# Nanobody design against an acyl carrier protein from Paludisphaera

Target acyl carrier protein: MIQSKTAANDFDGAMSAVSELIRTVSEKARTKVITPGTLLLEDLALDSLDMVRVVMLIEDRYGVSLDLDVVAEMKSVDDVARSLVQQSRSAA

Starting nanobody, numbered sequentially: QVQLQESGGGLVQPGGSLRLSCAASGSLSGIRFVGWYRQAPGKQRELVAAIIGPRVILYADSVKGRFTISRDNAKNTVYLQMNSLKPEDTAVYYCTAAYRGSLYDYWGQGTQVTVSS

Here is the predicted structure of the unmutated complex.
């Protein structure tokens, strides 16, 4: 069982987890409203290296393996959250 | 701690080619991201090409079809083959890497590429 922090097994928990880690990586994102439709590059100024950092933090925090093959195609925060949900359920 | 050292920059005519090398002082094992950024005077640094994980390769739209990134794990070296060079490719090119378990990126000091018009 994942600790008391919101589990990443559902979309809302994954959105919370991803949003927290994005704000850890990016000071600019700390003051912004993050929703599933928020665009990673256009709204948050996160490039591919920033997103690899976010993914690595998610993997370390939640003990999952995210599919790096799709990082280049991630455009919005919900793309990241859906990937986390999928990998968290596969680990079950 | 890994150190990255770029080489292969220089002056080239439009339409010419250069191959940049980025030698790592340690193994490329555990690497999650390795790539090339460039920065022209007065402009923000921009991603040029990257290898993410074992097999995903990305290019900036402005270099697709002209630049090829590759790596040689036995030599701990990453390459950027730059063909059909244009004056707008003039910049300092930086190699960067991110490793599993590290919170910080490693960066080289850069190599100058100048494409004379």

All structures and binding effects described here are computed predictions rather than measurements.

## Step 1: p.Ala98Ser/p.Tyr104Arg

In the binder's CDR3, Ala98 grazes target Met56, while Tyr104 has no steady contact. Predicted binding is weaker with the pair. The mutant cannot be placed reliably on the target, so the cause is unclear. The starting design remains the reference for comparison.

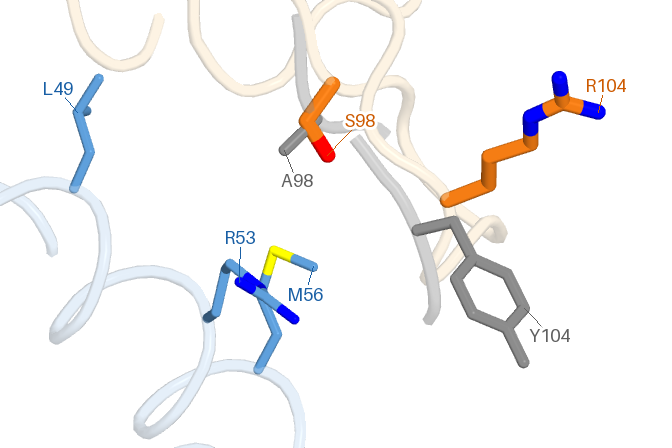
Close-up of p.Ala98Ser/p.Tyr104Arg with target Leu49, Arg53 and Met56, showing old side chains in gray, new ones in orange and target residues in blue. Throughout, dashed lines are the polar contacts of just the one model drawn; the text follows the consensus of the predictions, so the two can differ.

## Step 2: p.Ile52Val

Binder Ile52, in CDR2, rests against target Val52 and Leu68. Shortening it lowers predicted affinity. No dependable pose emerges, though valine may fill this hydrophobic space less well.

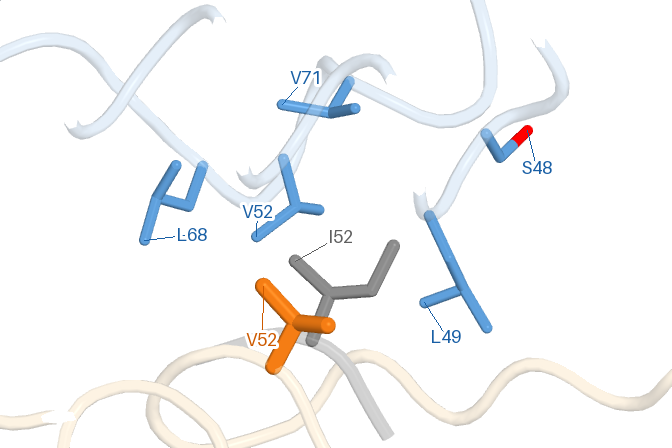
p.Ile52Val with target Ser48, Leu49, Val52, Leu68 and Val71.

## Step 3: p.Ile52Phe

The same isoleucine, beside target Val52 and Leu68, becomes aromatic. The modelled interaction gets weaker, and the pose is again uncertain. Since smaller and larger replacements both fare worse, shape probably matters as well as hydrophobicity. Ile52 stays.

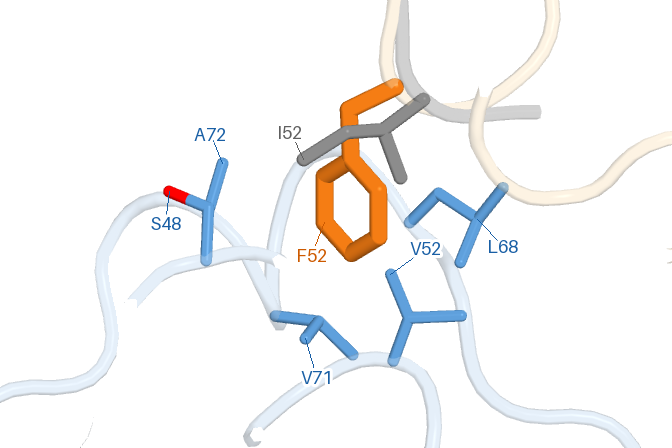
p.Ile52Phe with target Ser48, Val52, Leu68, Val71 and Ala72.

## Step 4: p.Asp105Pro

Asp105 in CDR3 lies against target Arg53 and forms a salt bridge with it. Proline brings a predicted gain and enters the reference. It packs against target Leu49 and Arg53, while binder Ile52 loses touch with Leu68. Nonpolar contact and a stiffer loop may outweigh the lost charge pair.

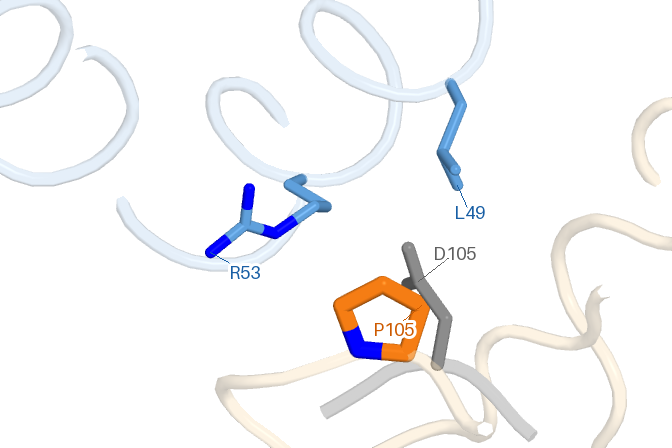
p.Asp105Pro with target Leu49 and Arg53.

## Step 5: p.Pro54Arg

Pro54 in CDR2 makes no consistent contact with the target. Predicted binding is stronger with arginine, which is carried forward. It makes no steady contact either, so the contacts leave this gain unexplained.

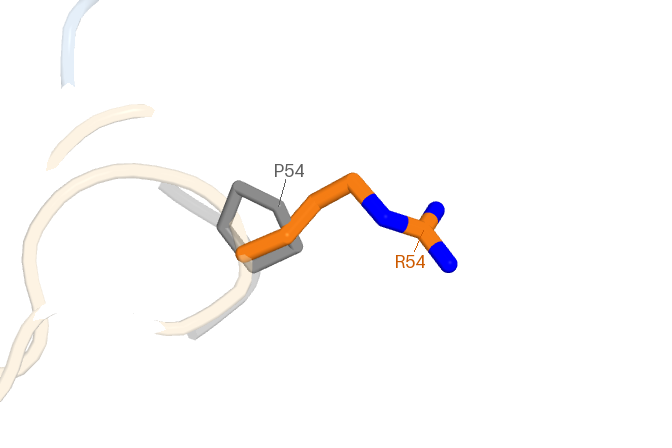
p.Pro54Arg, with no target residue close enough to draw.

## Step 6: p.Arg32Tyr/p.Tyr104Gln

Arg32 in CDR1 lies against target Met56 and Leu68 and pairs with Glu59; binder Tyr104 brushes target Arg53. The combination is predicted to be harmful and is dropped. Tyr32 keeps only Met56, and Gln104 still brushes Arg53. Binder Arg100 takes up a salt bridge with Glu59, which may not compensate for the lost Arg32 contacts.

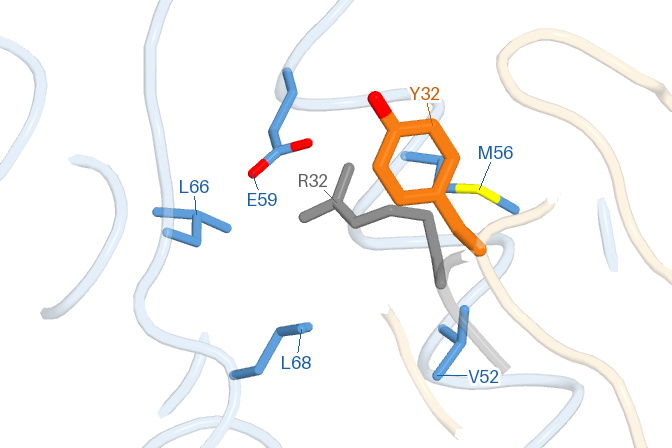
p.Arg32Tyr with target Val52, Met56, Glu59, Leu66 and Leu68.

## Step 7: p.Arg55Lys/p.Tyr104Asp

Arg55 in CDR2 forms a salt bridge with target Asp69, and binder Tyr104 skims target Arg53. Predicted affinity hardly changes, so the reference stands. Lys55 scarcely reaches Asp69, while Asp104 pairs with Arg53. One salt bridge may offset the other, or neither may matter much.

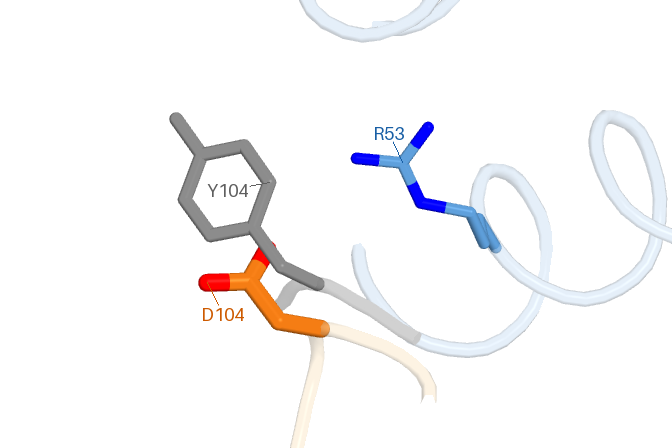
p.Tyr104Asp with target Arg53.

## Step 8: p.Val56Thr/p.Ala98Leu

Val56 in CDR2 sits against target Asp69, while Ala98 in CDR3 only grazes target Leu49 and Met56. The modelled interaction gets stronger, and both mutations join the reference. Thr56 adds a hydrogen bond to Asp69, Leu98 packs against target Leu49, Val52 and Met56, and binder Ile52 regains Leu68. A hydroxyl suits the carboxylate and leucine suits the hydrophobic helix face, but their contributions cannot be separated.

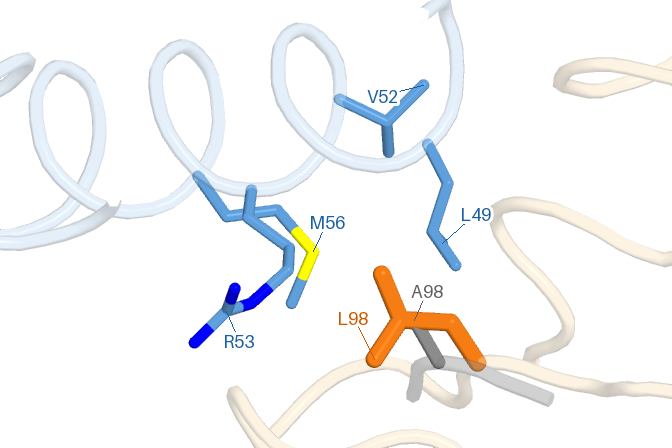
p.Ala98Leu with target Leu49, Val52, Arg53 and Met56.

## Step 9: p.Phe33Leu/p.Ile52Val

Phe33 in CDR1 covers target Ser48, Leu49 and Val52, and binder Ile52 meets target Leu68. The result is a predicted loss, so neither mutation is kept. Both smaller residues retain their partners, and binder Val52 also reaches target Ala72, which binder Leu58 leaves. Looser packing is plausible, although the valine was already unfavorable alone.

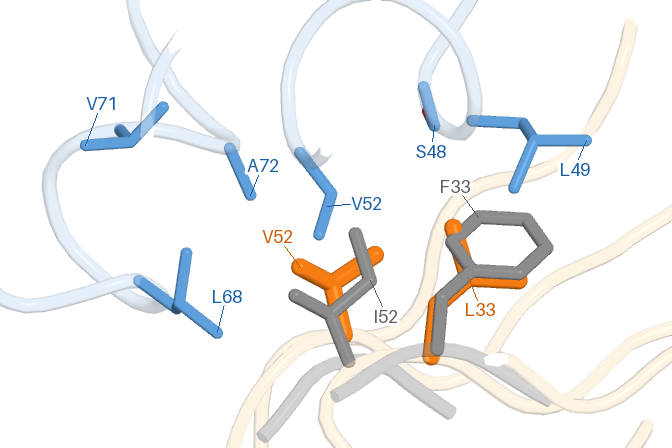
p.Phe33Leu/p.Ile52Val with target Ser48, Leu49, Val52, Leu68, Val71 and Ala72.

## Step 10: p.Leu98Asp

Binder Leu98 occupies the patch formed by target Leu49, Val52 and Met56. With aspartate, predicted binding is far weaker, and leucine stays. Asp98 forms a salt bridge with target Arg53 but abandons the patch. Binder Thr56, Leu58 and Leu103 also lose their packing against target Asp69, Ala72 and Leu57, respectively. A charge on this hydrophobic surface probably unsettles the wider interface.

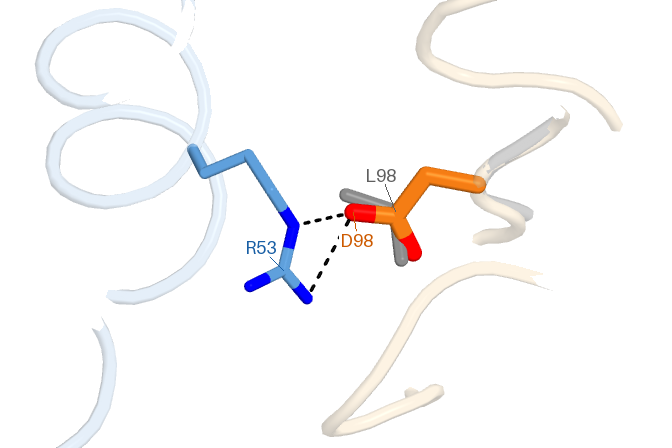
p.Leu98Asp with target Arg53, the old binder laid onto the new pose.

## Step 11: p.Ser102Gln

Ser102 in CDR3 makes glancing contact with target Met56. Glutamine is predicted to be harmless but offers no gain and is not adopted. Its contact is equally faint, suggesting a peripheral position, although binder Leu98 slips off target Val52.

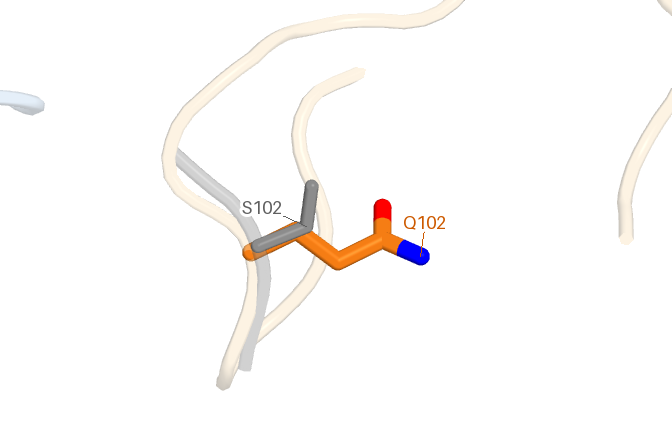
p.Ser102Gln, with no target residue near enough to draw.

## Step 12: p.Arg100Lys

Arg100, also in CDR3, just brushes target Met56. Predicted affinity is about the same with lysine, leaving the reference unchanged. Lysine preserves both the charge and the light contact, which probably explains the tolerance.

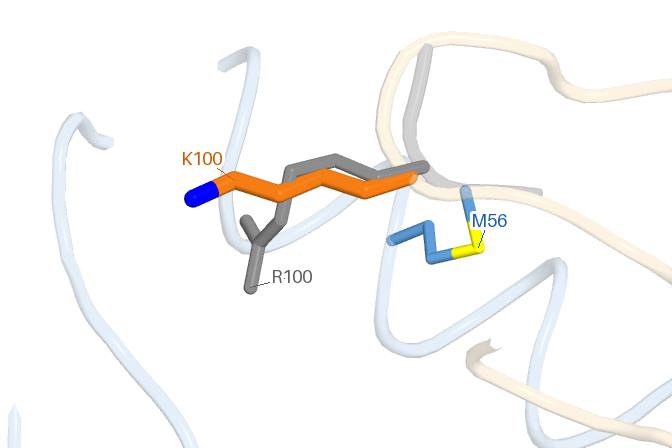
p.Arg100Lys with target Met56.

## Step 13: p.Arg32Tyr

Binder Arg32, which contacts target Met56, Leu68 and Glu59, now changes alone. Predicted binding is weaker, and arginine stays. Tyrosine packs against target Val52 and Met56 and hydrogen-bonds to Glu59, but misses Leu68. A neutral hydroxyl seems a poor substitute for the charge pair.

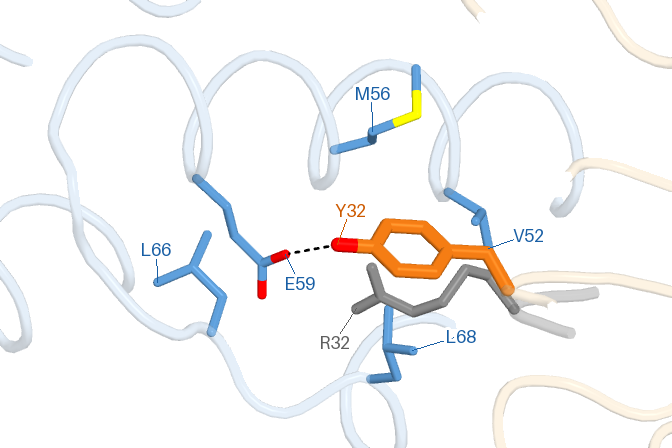
p.Arg32Tyr with target Val52, Met56, Glu59, Leu66 and Leu68.

## Step 14: p.Arg32Leu/p.Phe33Leu

In CDR1, Arg32 spans target Met56, Glu59 and Leu68, while Phe33 covers Ser48, Leu49 and Val52. Two leucines give a predicted loss and are discarded. Leu32 touches target Val52 and Met56, Leu33 loses Ser48, and binder Leu98 trades target Met56 for Arg53. Binder Arg100 again pairs with Glu59, apparently too little to make up for the disruption.

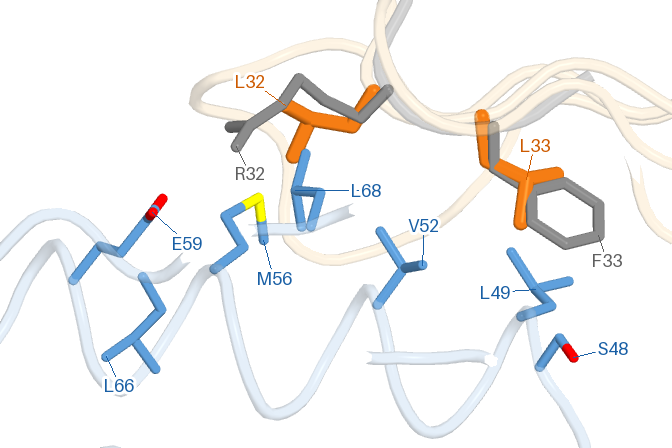
p.Arg32Leu/p.Phe33Leu with target Ser48, Leu49, Val52, Met56, Glu59, Leu66 and Leu68.

## Step 15: p.Phe33Leu/p.Tyr104Leu

Binder Phe33 rests on target Ser48, Leu49 and Val52, and binder Tyr104 skims target Arg53. Predicted affinity is lower, so the reference holds. Both leucines keep these contacts, but binder Thr56 shifts its packing from target Asp69 to Ala72, which binder Leu58 leaves. The aromatic ring at 33 may seat the binder better, though it never changes in isolation.

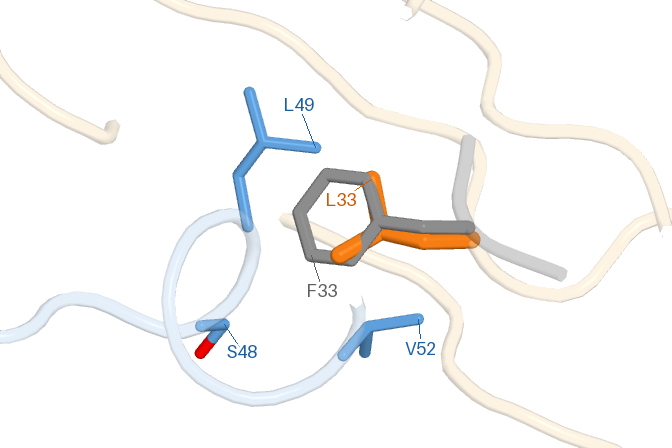
p.Phe33Leu with target Ser48, Leu49 and Val52.

## Step 16: p.Leu58Asn/p.Ser102Asn

Leu58 in CDR2 leans on target Ala72, and Ser102 in CDR3 grazes target Met56. Together the mutations are predicted to be helpful, and both enter the reference. Asn58 hydrogen-bonds to target Ser48, while Asn102 remains marginal. Binder Ile52 moves from target Leu68 to Ser48 and Ala72, and binder Thr56 shifts its packing from Asp69 to Ala72. The hydrogen bond and repacking offer a plausible explanation, but neither mutation is tested alone.

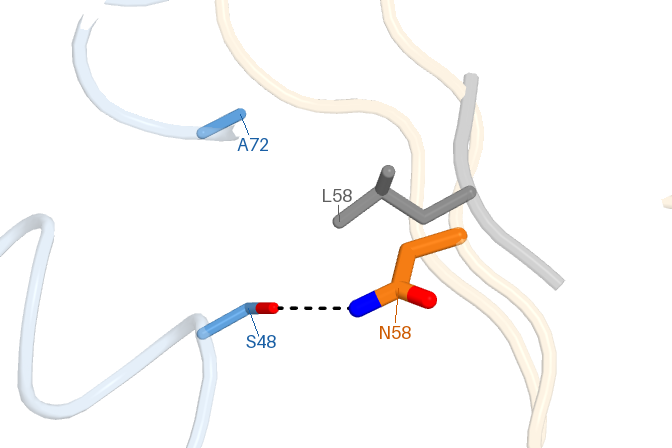
p.Leu58Asn with target Ser48 and Ala72.

## Step 17: p.Arg32Leu

Binder Arg32 still lies against target Met56 and Leu68 and pairs with Glu59. The modelled interaction gets weaker with leucine, which is rejected. Leu32 packs against target Val52, Met56 and Leu68 but cannot form the salt bridge, and binder Trp107 loses target Leu49. Hydrophobic contact alone appears insufficient here.

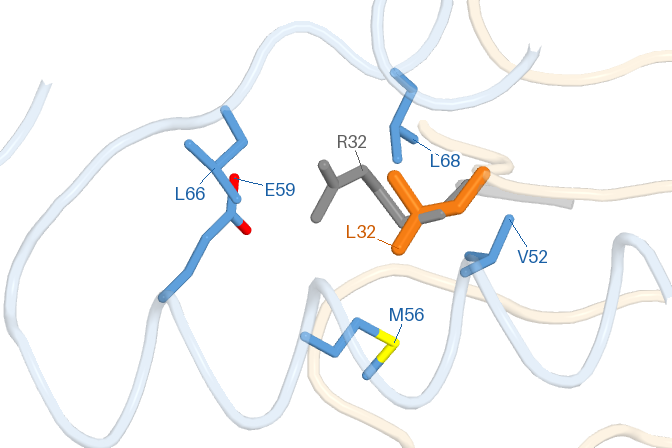
p.Arg32Leu with target Val52, Met56, Glu59, Leu66 and Leu68.

## Step 18: p.Tyr104Asp

Binder Tyr104 has only a faint contact with target Arg53. Aspartate leaves predicted binding essentially unchanged and is not retained. This time it merely brushes Arg53, while binder Thr56 regains packing against target Asp69. The salt bridge of step 7 therefore seems undependable.

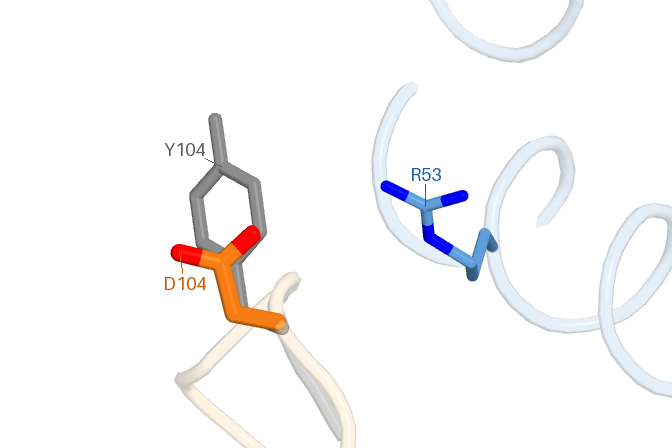
p.Tyr104Asp with target Arg53.

## Step 19: p.Ile52Val/p.Arg55Gly

Binder Ile52 contacts target Ser48 and Ala72, while binder Arg55 holds target Asp69 through packing, a salt bridge and a backbone hydrogen bond. Predicted affinity is lower, and the reference stays. Binder Val52 moves to target Leu68, Gly55 scarcely meets Asp69, and binder Thr56 leaves Ala72. Binder Arg54 gains a salt bridge with target Asp67 and a backbone hydrogen bond to Asp69. Losing Arg55 may contribute to the decline, but the valine could account for it.

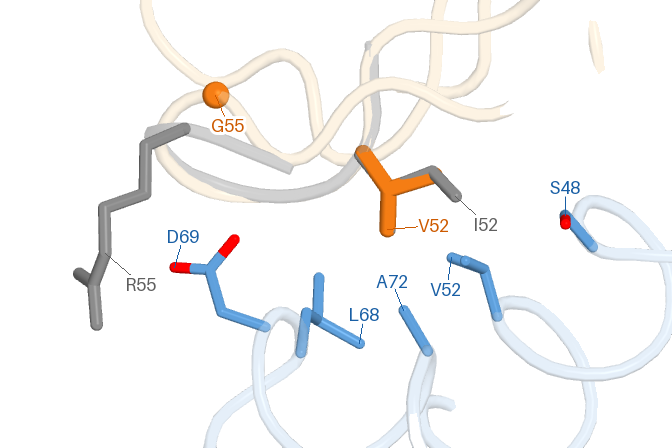
p.Ile52Val/p.Arg55Gly with target Ser48, Val52, Leu68, Asp69 and Ala72.

## The final design

The best design comes from step 16 and carries p.Pro54Arg/p.Val56Thr/p.Leu58Asn/p.Ala98Leu/p.Ser102Asn/p.Asp105Pro. Its predicted binding is far stronger than that of the starting nanobody, with moderate confidence in the modelled interface.

Final sequence: QVQLQESGGGLVQPGGSLRLSCAASGSLSGIRFVGWYRQAPGKQRELVAAIIGRRTINYADSVKGRFTISRDNAKNTVYLQMNSLKPEDTAVYYCTALYRGNLYPYWGQGTQVTVSS

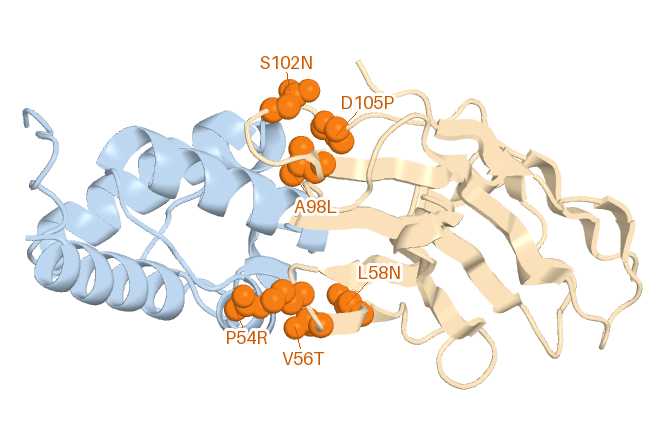
The whole final complex, with the target pale blue, the binder pale orange and side chains that differ from the start as orange spheres.

## What this target wants from a binder

The predictions favor nonpolar cover for the target's helical patch of Leu49, Val52, Met56 and Leu57. Binder Phe33, Leu98, Leu103, Pro105 and framework Trp107 supply it, with isoleucine at binder position 52 fitting beside target Ser48 and Ala72.

Around this patch, the predictions favor matched polar groups. Binder Arg32 offers both a long chain for packing and a positive charge for target Glu59. Binder Arg55 and Thr56 engage target Asp69, Asn58 hydrogen-bonds to target Ser48, and framework Tyr37 to target Asp47, although their separate contributions are unknown. Binder Arg54 is favored for unclear reasons, while positions 100, 102 and 104 tolerate some substitution.

The predictions argue against aspartate at binder position 98, tyrosine or leucine at 32, valine or phenylalanine at 52 and, less certainly, leucine at 33. Above all, they disfavor giving up hydrophobic packing for a salt bridge with target Arg53.